# Design review: a nanobody against a carrier domain-containing protein

The target is a carrier domain-containing protein from Promicromonosporaceae.

Target sequence: MPTSSPRLPPADLGTPEIVRSITDVVLEIPADLPHDARFDDHDVDSLVLAEAAVVVTRLYGVEVHEWELRDAGTLQGVADVVRERVAAHRAGR

Starting nanobody, numbered sequentially rather than by an antibody scheme: QVQLQESGGGLVQAGGSLRLSCAASGSTFTKFLMTWYRQAPGKQREWVATMLTNGKALYASSVEGRFTLSRDNAKNTVYLQMNSLKPEDTAVYYCNLRASSDGYWGQGTQVTVSS

The predicted pose of the binder on its target:
Amino acid sequence: MPTSSPRLPPADLGTPEIVRSITDVVLEIPADLPHDARFDDHDVDSLVLAEAAVVVTRLYGVEVHEWELRDAGTLQGVADVVRERVAAHRAGR
Amino acid sequence: QVQLQESGGGLVQAGGSLRLSCAASGSTFTKFLMTWYRQAPGKQREWVATMLTNGKALYASSVEGRFTLSRDNAKNTVYLQMNSLKPEDTAVYYCNLRASSDGYWGQGTQVTVSS
């Protein structure tokens, strides 16, 4: 049997999985917030997004910043940022 | 105007311990993040640990199990207890406080771990 190595995130991470990973820790983001809902319209402020950025950094091993999540504007956008950053990390870039 | 002051850095042998403090003055915060970063010469600044607004602590994998965050609300101070220190932990440690879209930085405290 192969020896267990440190687990890497799946290359094809889905939006629901990424969002759930964030909302399970950052309780200020409702678990049922539509993924296309604008943060500006739903009381998801810069402090909440800064918490989300830390959670992403810890869970996925990639660094993201609050301003990147704020610019993404929605949970779908956040998931897209996470996927792109994880892909870049795996490629060594 | 908010000011952050780090303290507690110094020289210690590998396997030793230090406790860093980050004291905030100039305002009282009810909800904030407090983050420790570190930077070794010639390297990028690295995330170390964050105390979330609800008091939960998250740690970089390189320090988890060795470093512990705590907070004293009466003193408006966050502590980083660093145990089992390694030469690789040598860096200037900076605290950052974020209570809104703006963040505040301390001046840093030097930690040097000799082998």
């Amino acid at each position: 049997m192969p020896t267990s190595s440190p687990r890497l995130p799946p290359a094809d991470l889905g939006t629901p999985e990424i969002v759930r990973s964030i909302t399970d820790v950052v309780l200020e983001i409702p678990a049922d917030l539509p993924h296309d809902a604008r943060f500006d319209d739903h009381d998801v402020d810069s402090l909440v997004l800064a918490e989300a950025a830390v959670v992403v950094t810890r869970l996925y091993g990639v660094e993201v910043h609050e301003w990147e999540l704020r610019d993404a504007g929605t949970l779908q956008g956040v998931a897209d940022v996470v996927r792109e950053r994880v892909a870049a990390h795996r490629a060594g870039r | 105007q908010v000011q952050l002051q780090e303290s507690g850095g110094g020289l210690v042998q590998a396997g030793g311990s230090l406790r860093l403090s980050c004291a905030a003055s100039g305002s009282t915060f009810t909800k904030f993040l407090m983050t420790w970063y570190r930077q070794a010469p010639g390297k990028q600044r690295e995330w170390v640990a964050t105390m979330l607004t609800n008091g939960k602590a998250l740690y970089a994998s390189s320090v988890e199990g060795r470093f512990t965050l705590s907070r004293d609300n009466a003193k408006n101070t966050v502590y980083l207890q660093m145990n089992s220190l390694k030469p690789e932990d040598t860096a200037v440690y900076y605290c950052n406080l974020r209570a809104s879209s703006d963040g505040y930085w301390g001046q840093g405290t030097q930690v040097t771990v000799s082998s």

All structures and binding effects here are predictions, drawn from scoring modelled interfaces rather than from measurement.

## 1. F32→I/A99→W

The binder's F32 in CDR1 and A99 in CDR3 both only graze the target's L47. The mutant scores about level with the starting design, which remains the parent sequence. I32 has no steady contact and W99 still only brushes L47, so the much larger ring apparently finds no extra surface to cover.

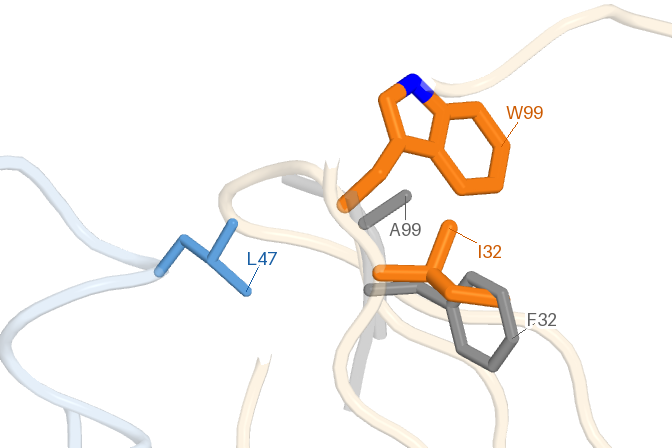
F32→I/A99→W beside L47, with old side chains in gray, new ones in orange and target residues in blue. Here and below, any dashes link polar atoms that lie close in one sampled model; the description keeps to bonds found in a majority of the models.

## 2. F32→Y/A99→T

The same two binder residues on the fringe of the target's L47 each gain a hydroxyl group. This mutant scores above the parent sequence and takes its place. Y32 and T99 still hardly reach L47, and the binder's R98 stops packing against it. The contacts do not explain the gain, and neither mutation can be credited alone.

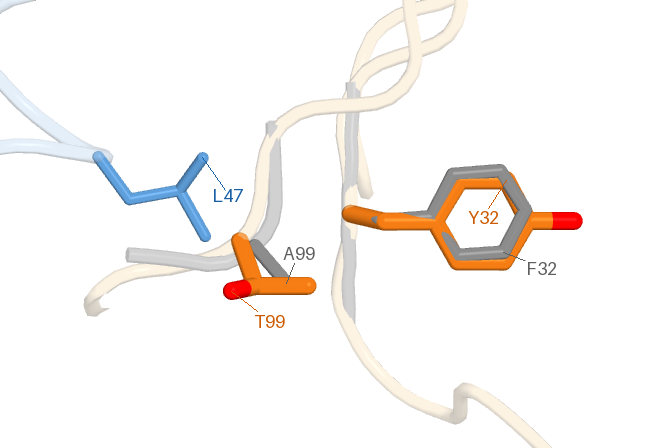
F32→Y/A99→T near the target's L47.

## 3. L33→V/L52→M

The binder's L33 in CDR1 rests on the target's helical residues L47, A50 and E51, while its L52 in CDR2 lies against E51. The pair is predicted to weaken binding greatly and is dropped.

V33 no longer reaches A50, although M52 keeps the E51 contact. The pose shifts: the binder's L58 moves from the target's V55 to R58, and its S100 loses a backbone hydrogen bond to the target's S46. Reshaping these side chains probably changes how the nanobody sits on the helix.

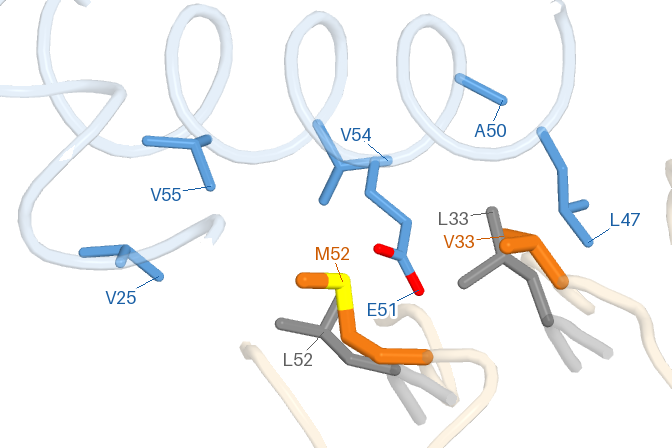
L33→V/L52→M with target residues V25, L47, A50, E51, V54 and V55.

## 4. Y32→L/L52→G

The binder's Y32 skims the target's L47, and its L52 packs against E51. With leucine and glycine in their places, the mutant scores far below the parent sequence and is discarded. No reliable binding pose emerges. Glycine removes a packing side chain and may loosen CDR2, but the loss of Y32 could also contribute.

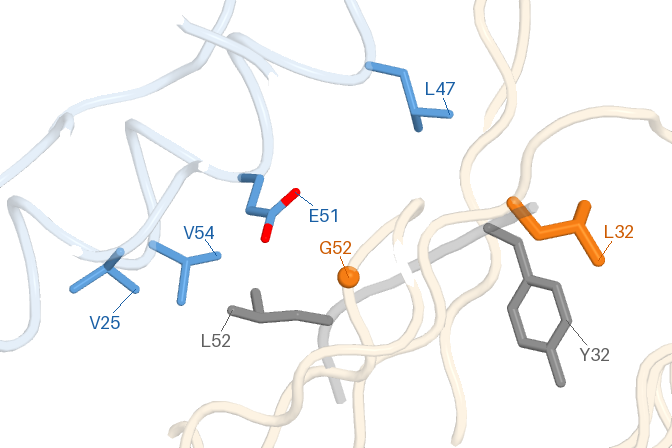
Y32→L/L52→G with target residues V25, L47, E51 and V54.

## 5. Y59→S

Y59, in the binder's CDR2, makes a backbone hydrogen bond to the target's R58. Serine leaves predicted binding essentially unchanged, and the parent sequence stays. S59 makes the same bond, which suggests that the main chain matters here more than the aromatic ring.

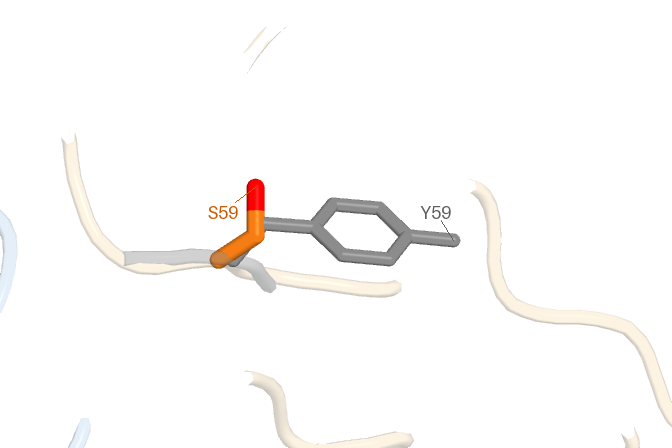
Y59→S, with no target residue near enough to be drawn.

## 6. L58→Y/R98→S

The binder's L58 in CDR2 covers the target's V54 and V55. Its R98 in CDR3 packs against the target's A50 and E66 and forms a salt bridge with E66. Replacing both is predicted to weaken binding sharply, so neither mutation is kept. The model cannot place this mutant with confidence. Tyrosine may fit the valine patch poorly, and serine gives up arginine's reach and charge, but the two effects cannot be separated.

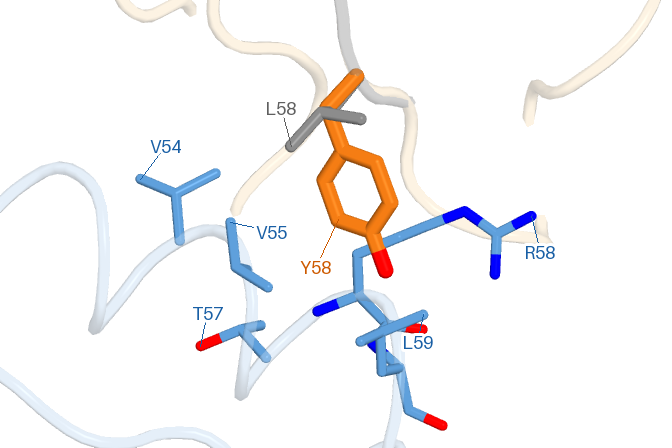
L58→Y, laid onto the parent sequence's pose, with target residues V54, V55, T57, R58 and L59.

## 7. L33→V

Here the binder's L33, which touches the target's L47, A50 and E51, is shortened on its own. The mutant scores below the parent sequence and is set aside. V33 holds L47 and E51 but again misses A50, so valine seems too short. The loss is smaller than in mutant 3, implying that L52→M added to the penalty there.

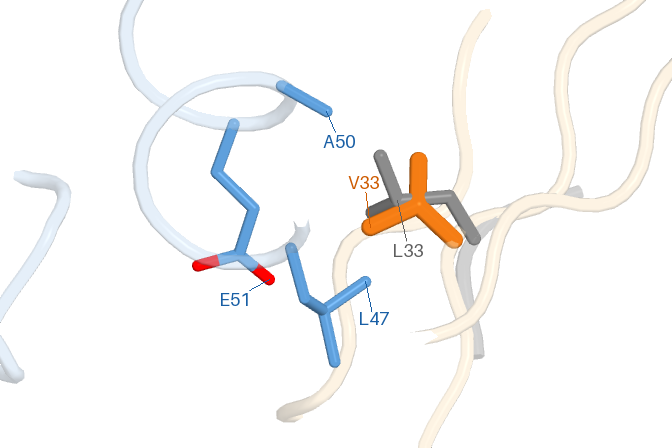
L33→V against the target's L47, A50 and E51.

## 8. T50→V/L52→I

In the binder's CDR2, T50 sits on the target's V54 and L52 on E51. Although both substitutions preserve size, predicted binding weakens greatly and the parent sequence is retained. V50 still meets V54, and I52 touches the target's V25 as well as E51. These contacts do not account for the drop. The missing threonine hydroxyl or isoleucine's branch next to the backbone might disturb the loop.

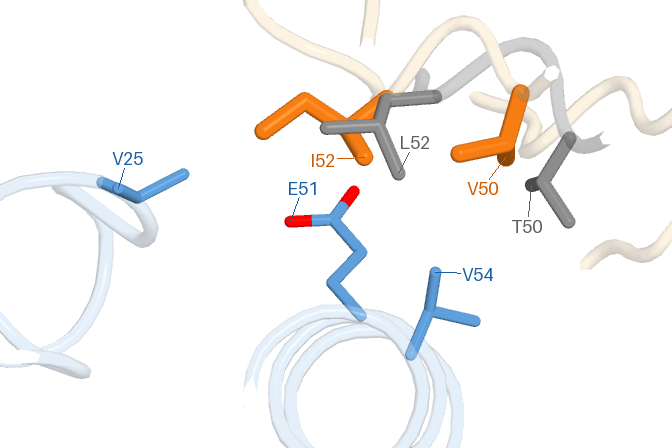
T50→V/L52→I with the target's V25, E51 and V54.

## 9. L33→F

An aromatic ring replaces the binder's L33 over the target's L47, A50 and E51. This mutant scores far below the parent sequence and goes no further. F33 keeps those contacts and adds the target's V54, but the binder's framework residue W47 loses its own hold on V54. The rigid ring probably crowds the interface, so touching more of the target need not mean fitting it better.

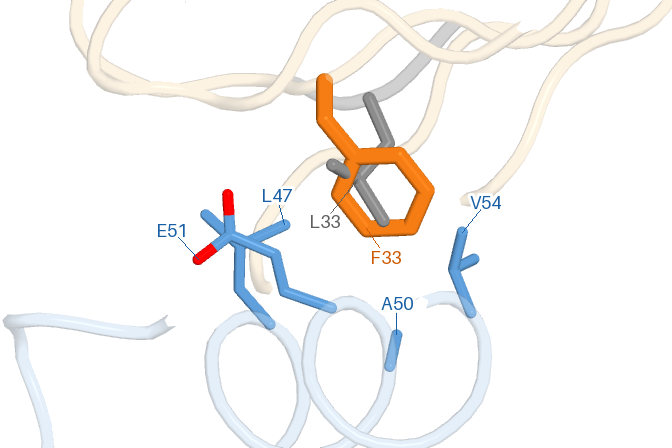
L33→F with the target's L47, A50, E51 and V54.

## 10. L33→M/N54→S

The binder's L33 packs against the target's L47, A50 and E51, whereas its N54 in CDR2 has no consistent contact. Together the mutations are predicted to strengthen binding, and the mutant becomes the parent sequence.

M33 lies along A50, E51 and V54, leaving L47, which the binder's R98 now touches again. S54 makes no steady contact either. Slim, flexible methionine may reach V54 without the crowding of phenylalanine. That makes it the likelier contributor, although neither mutation is tested alone.

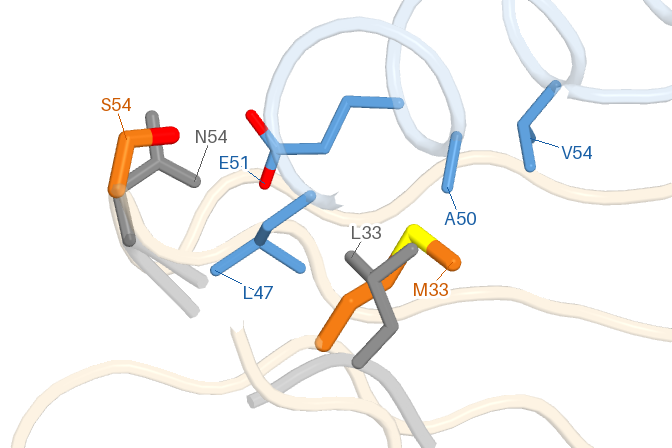
L33→M/N54→S with the target's L47, A50, E51 and V54.

## 11. R98→F

The binder's R98 now rests on the target's L47 and A50 and forms a salt bridge with E66. With phenylalanine there, the mutant scores below the parent sequence and is not kept. F98 packs against the target's S46, L47, A50 and E66, but the salt bridge is gone, as is the backbone hydrogen bond from the binder's S100 to S46. The bulky ring may push CDR3 out of position.

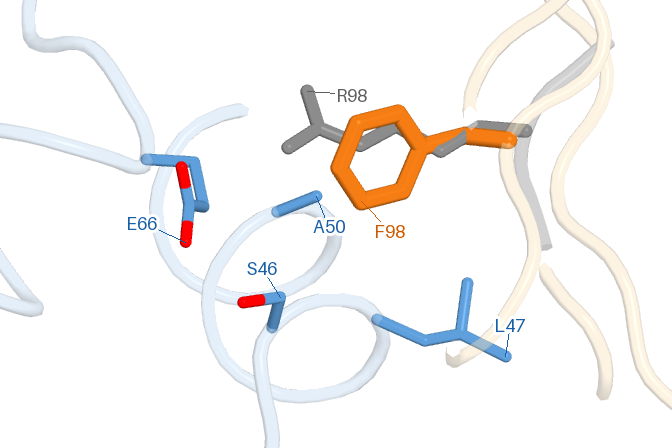
R98→F among the target's S46, L47, A50 and E66.

## 12. T53→G/T99→Q

T53 in the binder's CDR2 hydrogen-bonds to the target's E28 and E51, adds a backbone bond to E51, and packs against L47 and E51. The binder's T99 only grazes the target's S46 and L47. A large weakening of binding is predicted, and the parent sequence stands. The mutant has no dependable pose. Losing the T53 hydroxyl and methyl is the more plausible cause, though a share for Q99 cannot be excluded.

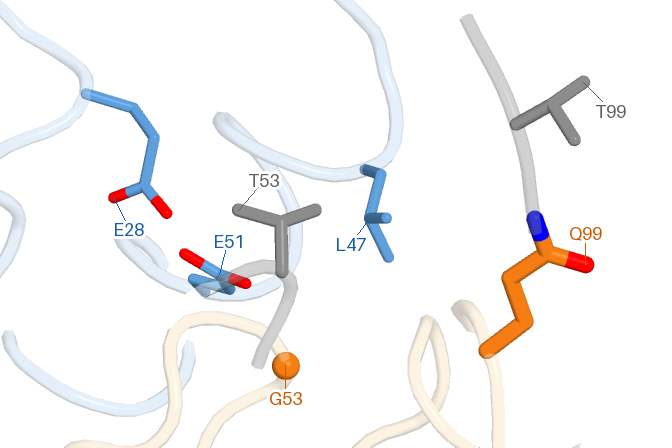
T53→G/T99→Q with the target's E28, L47 and E51.

## 13. A57→T

The binder's A57, in CDR2, has no lasting contact with the target. Threonine scores about the same as alanine and is not adopted. T57 also stays clear of the target, which probably explains why the extra bulk makes little difference.

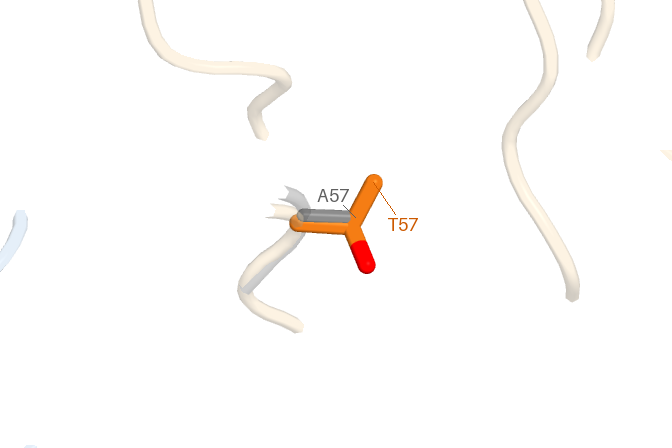
A57→T, with no target residue within drawing range.

## 14. M33→L/T53→S

The binder's M33, lying on the target's A50, E51 and V54, reverts to leucine. Its T53, which hydrogen-bonds to the target's E28 and E51 and packs against L47 and E51, loses its methyl group. The mutant scores below the parent sequence, so both changes are dropped. L33 trades V54 for L47, while S53 keeps the hydrogen bonds but not the packing. Either change could explain the loss.

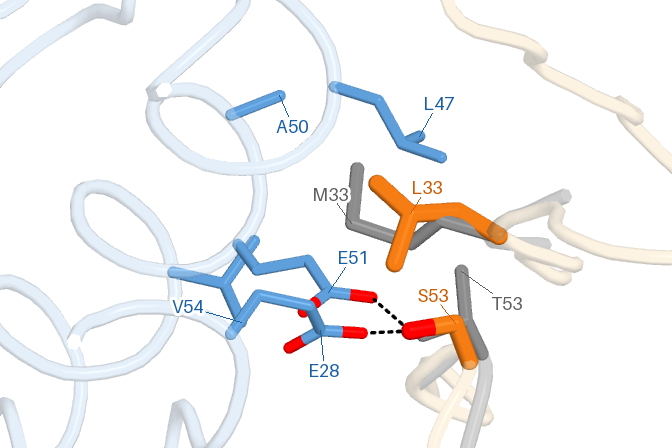
M33→L/T53→S with the target's E28, L47, A50, E51 and V54.

## 15. Y59→L/R98→V

The binder's Y59 bonds through its backbone to the target's R58, and its R98 contacts L47, A50 and, by a salt bridge, E66. Predicted binding stays about level, and the parent sequence is unchanged. L59 keeps the backbone bond, as serine did, while V98 touches only L47. The salt bridge therefore looks dispensable, unless L59 compensates, and the penalty for F98 may owe more to bulk than to lost charge.

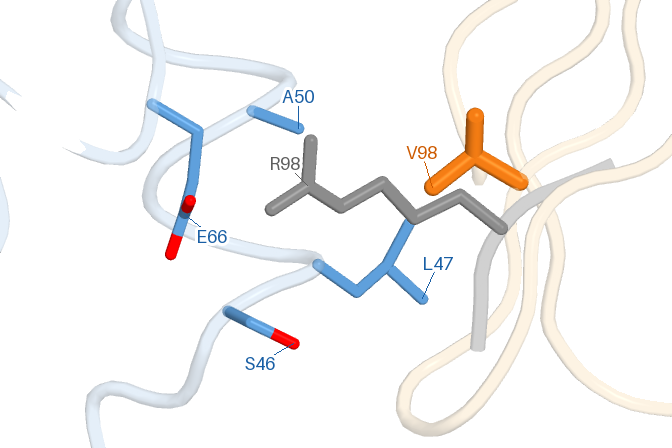
R98→V with the target's S46, L47, A50 and E66.

## 16. L52→I/R98→E

The binder's L52 lies against the target's E51, and its R98 packs on L47 and A50 while pairing with E66. This combination scores far below the parent sequence and is discarded. No convincing pose is found. E98 would put a negative charge near the target's E66, which could repel it. However, I52 also appears in the large loss of mutant 8, so charge may not be the whole cause.

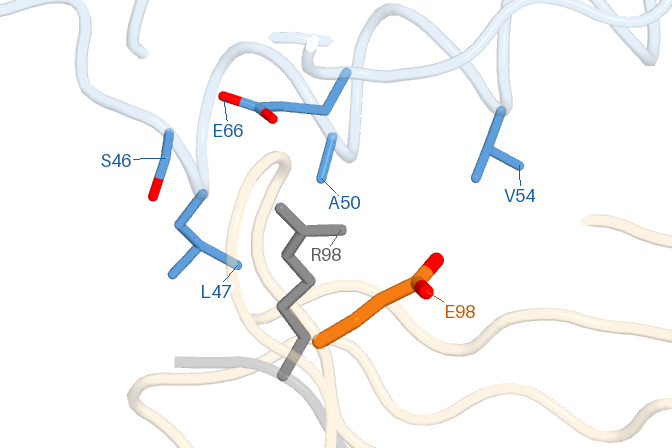
R98→E, laid onto the parent sequence's pose, with the target's S46, L47, A50, V54 and E66.

## 17. K31→R

In the parent sequence, the binder's K31 in CDR1 packs against the target's L47. Arginine is predicted to strengthen binding and is carried forward. R31 keeps that packing and forms salt bridges with the target's loop residues E28 and D45. Its broad guanidinium group can probably span both carboxylates better than lysine's single amine. This appears to outweigh the packing lost elsewhere in the binder, by T53 against L47 and E51 and by R98 against L47.

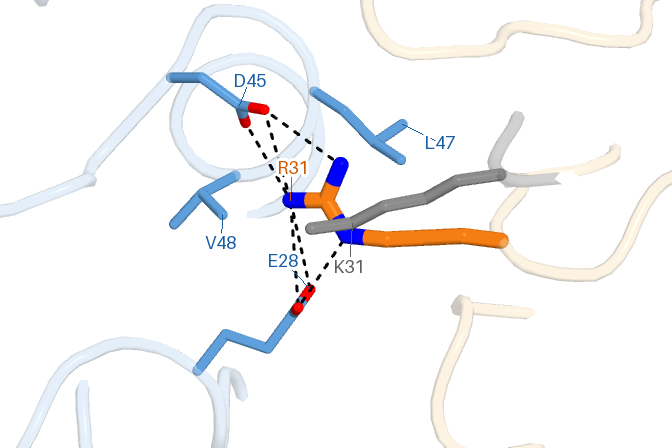
K31→R with the target's E28, D45, L47 and V48.

## The resulting design

The best design is mutant 17, which carries K31→R/F32→Y/L33→M/N54→S/A99→T. It scores far above the starting nanobody, and its interface is modelled with confidence.

Final sequence: QVQLQESGGGLVQAGGSLRLSCAASGSTFTRYMMTWYRQAPGKQREWVATMLTSGKALYASSVEGRFTLSRDNAKNTVYLQMNSLKPEDTAVYYCNLRTSSDGYWGQGTQVTVSS

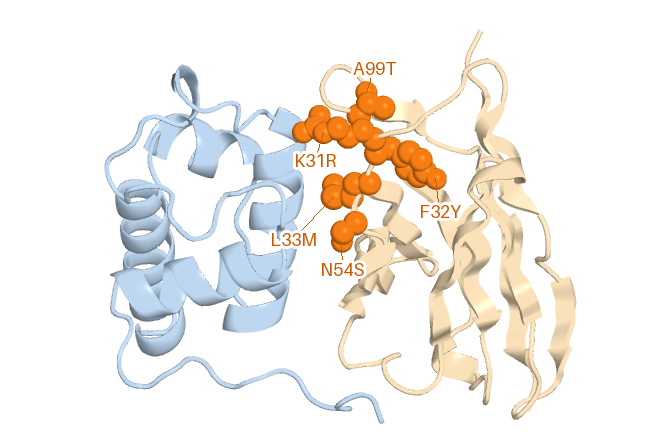
The final complex, with the target in pale blue, the binder in pale orange and the side chains that differ from the start as orange spheres.

## What the predictions favor

The modelled interface centers on the target's helical surface from S46 to R58, flanked by acidic residues. At binder position 31, the predictions favor arginine, which pairs with the target's E28 and D45. At position 33 they favor a flexible, medium-sized hydrophobic residue over the target's A50, E51 and V54. Methionine looks best, although it arrives with S54, while valine appears too short and phenylalanine too bulky.

In CDR2, they favor keeping L52 and T53 against the target's E51, and T50 and L58 on its V54 and V55. Every mutant altering these positions scores lower, although each carries a second mutation. The binder's framework W47 and E64, never varied, engage the target's R58 through packing and a salt bridge.

Binder position 98 takes arginine, which pairs with the target's E66, and seems to tolerate valine. Phenylalanine is disfavored there, and an acidic residue is suspect. Positions 57 and 59 accept the substitutions tried, while Y32 and T99 are worth keeping together despite their marginal contacts. The main things to avoid are crowding the helix with aromatic rings and stripping away the CDR2 side chains that meet E51.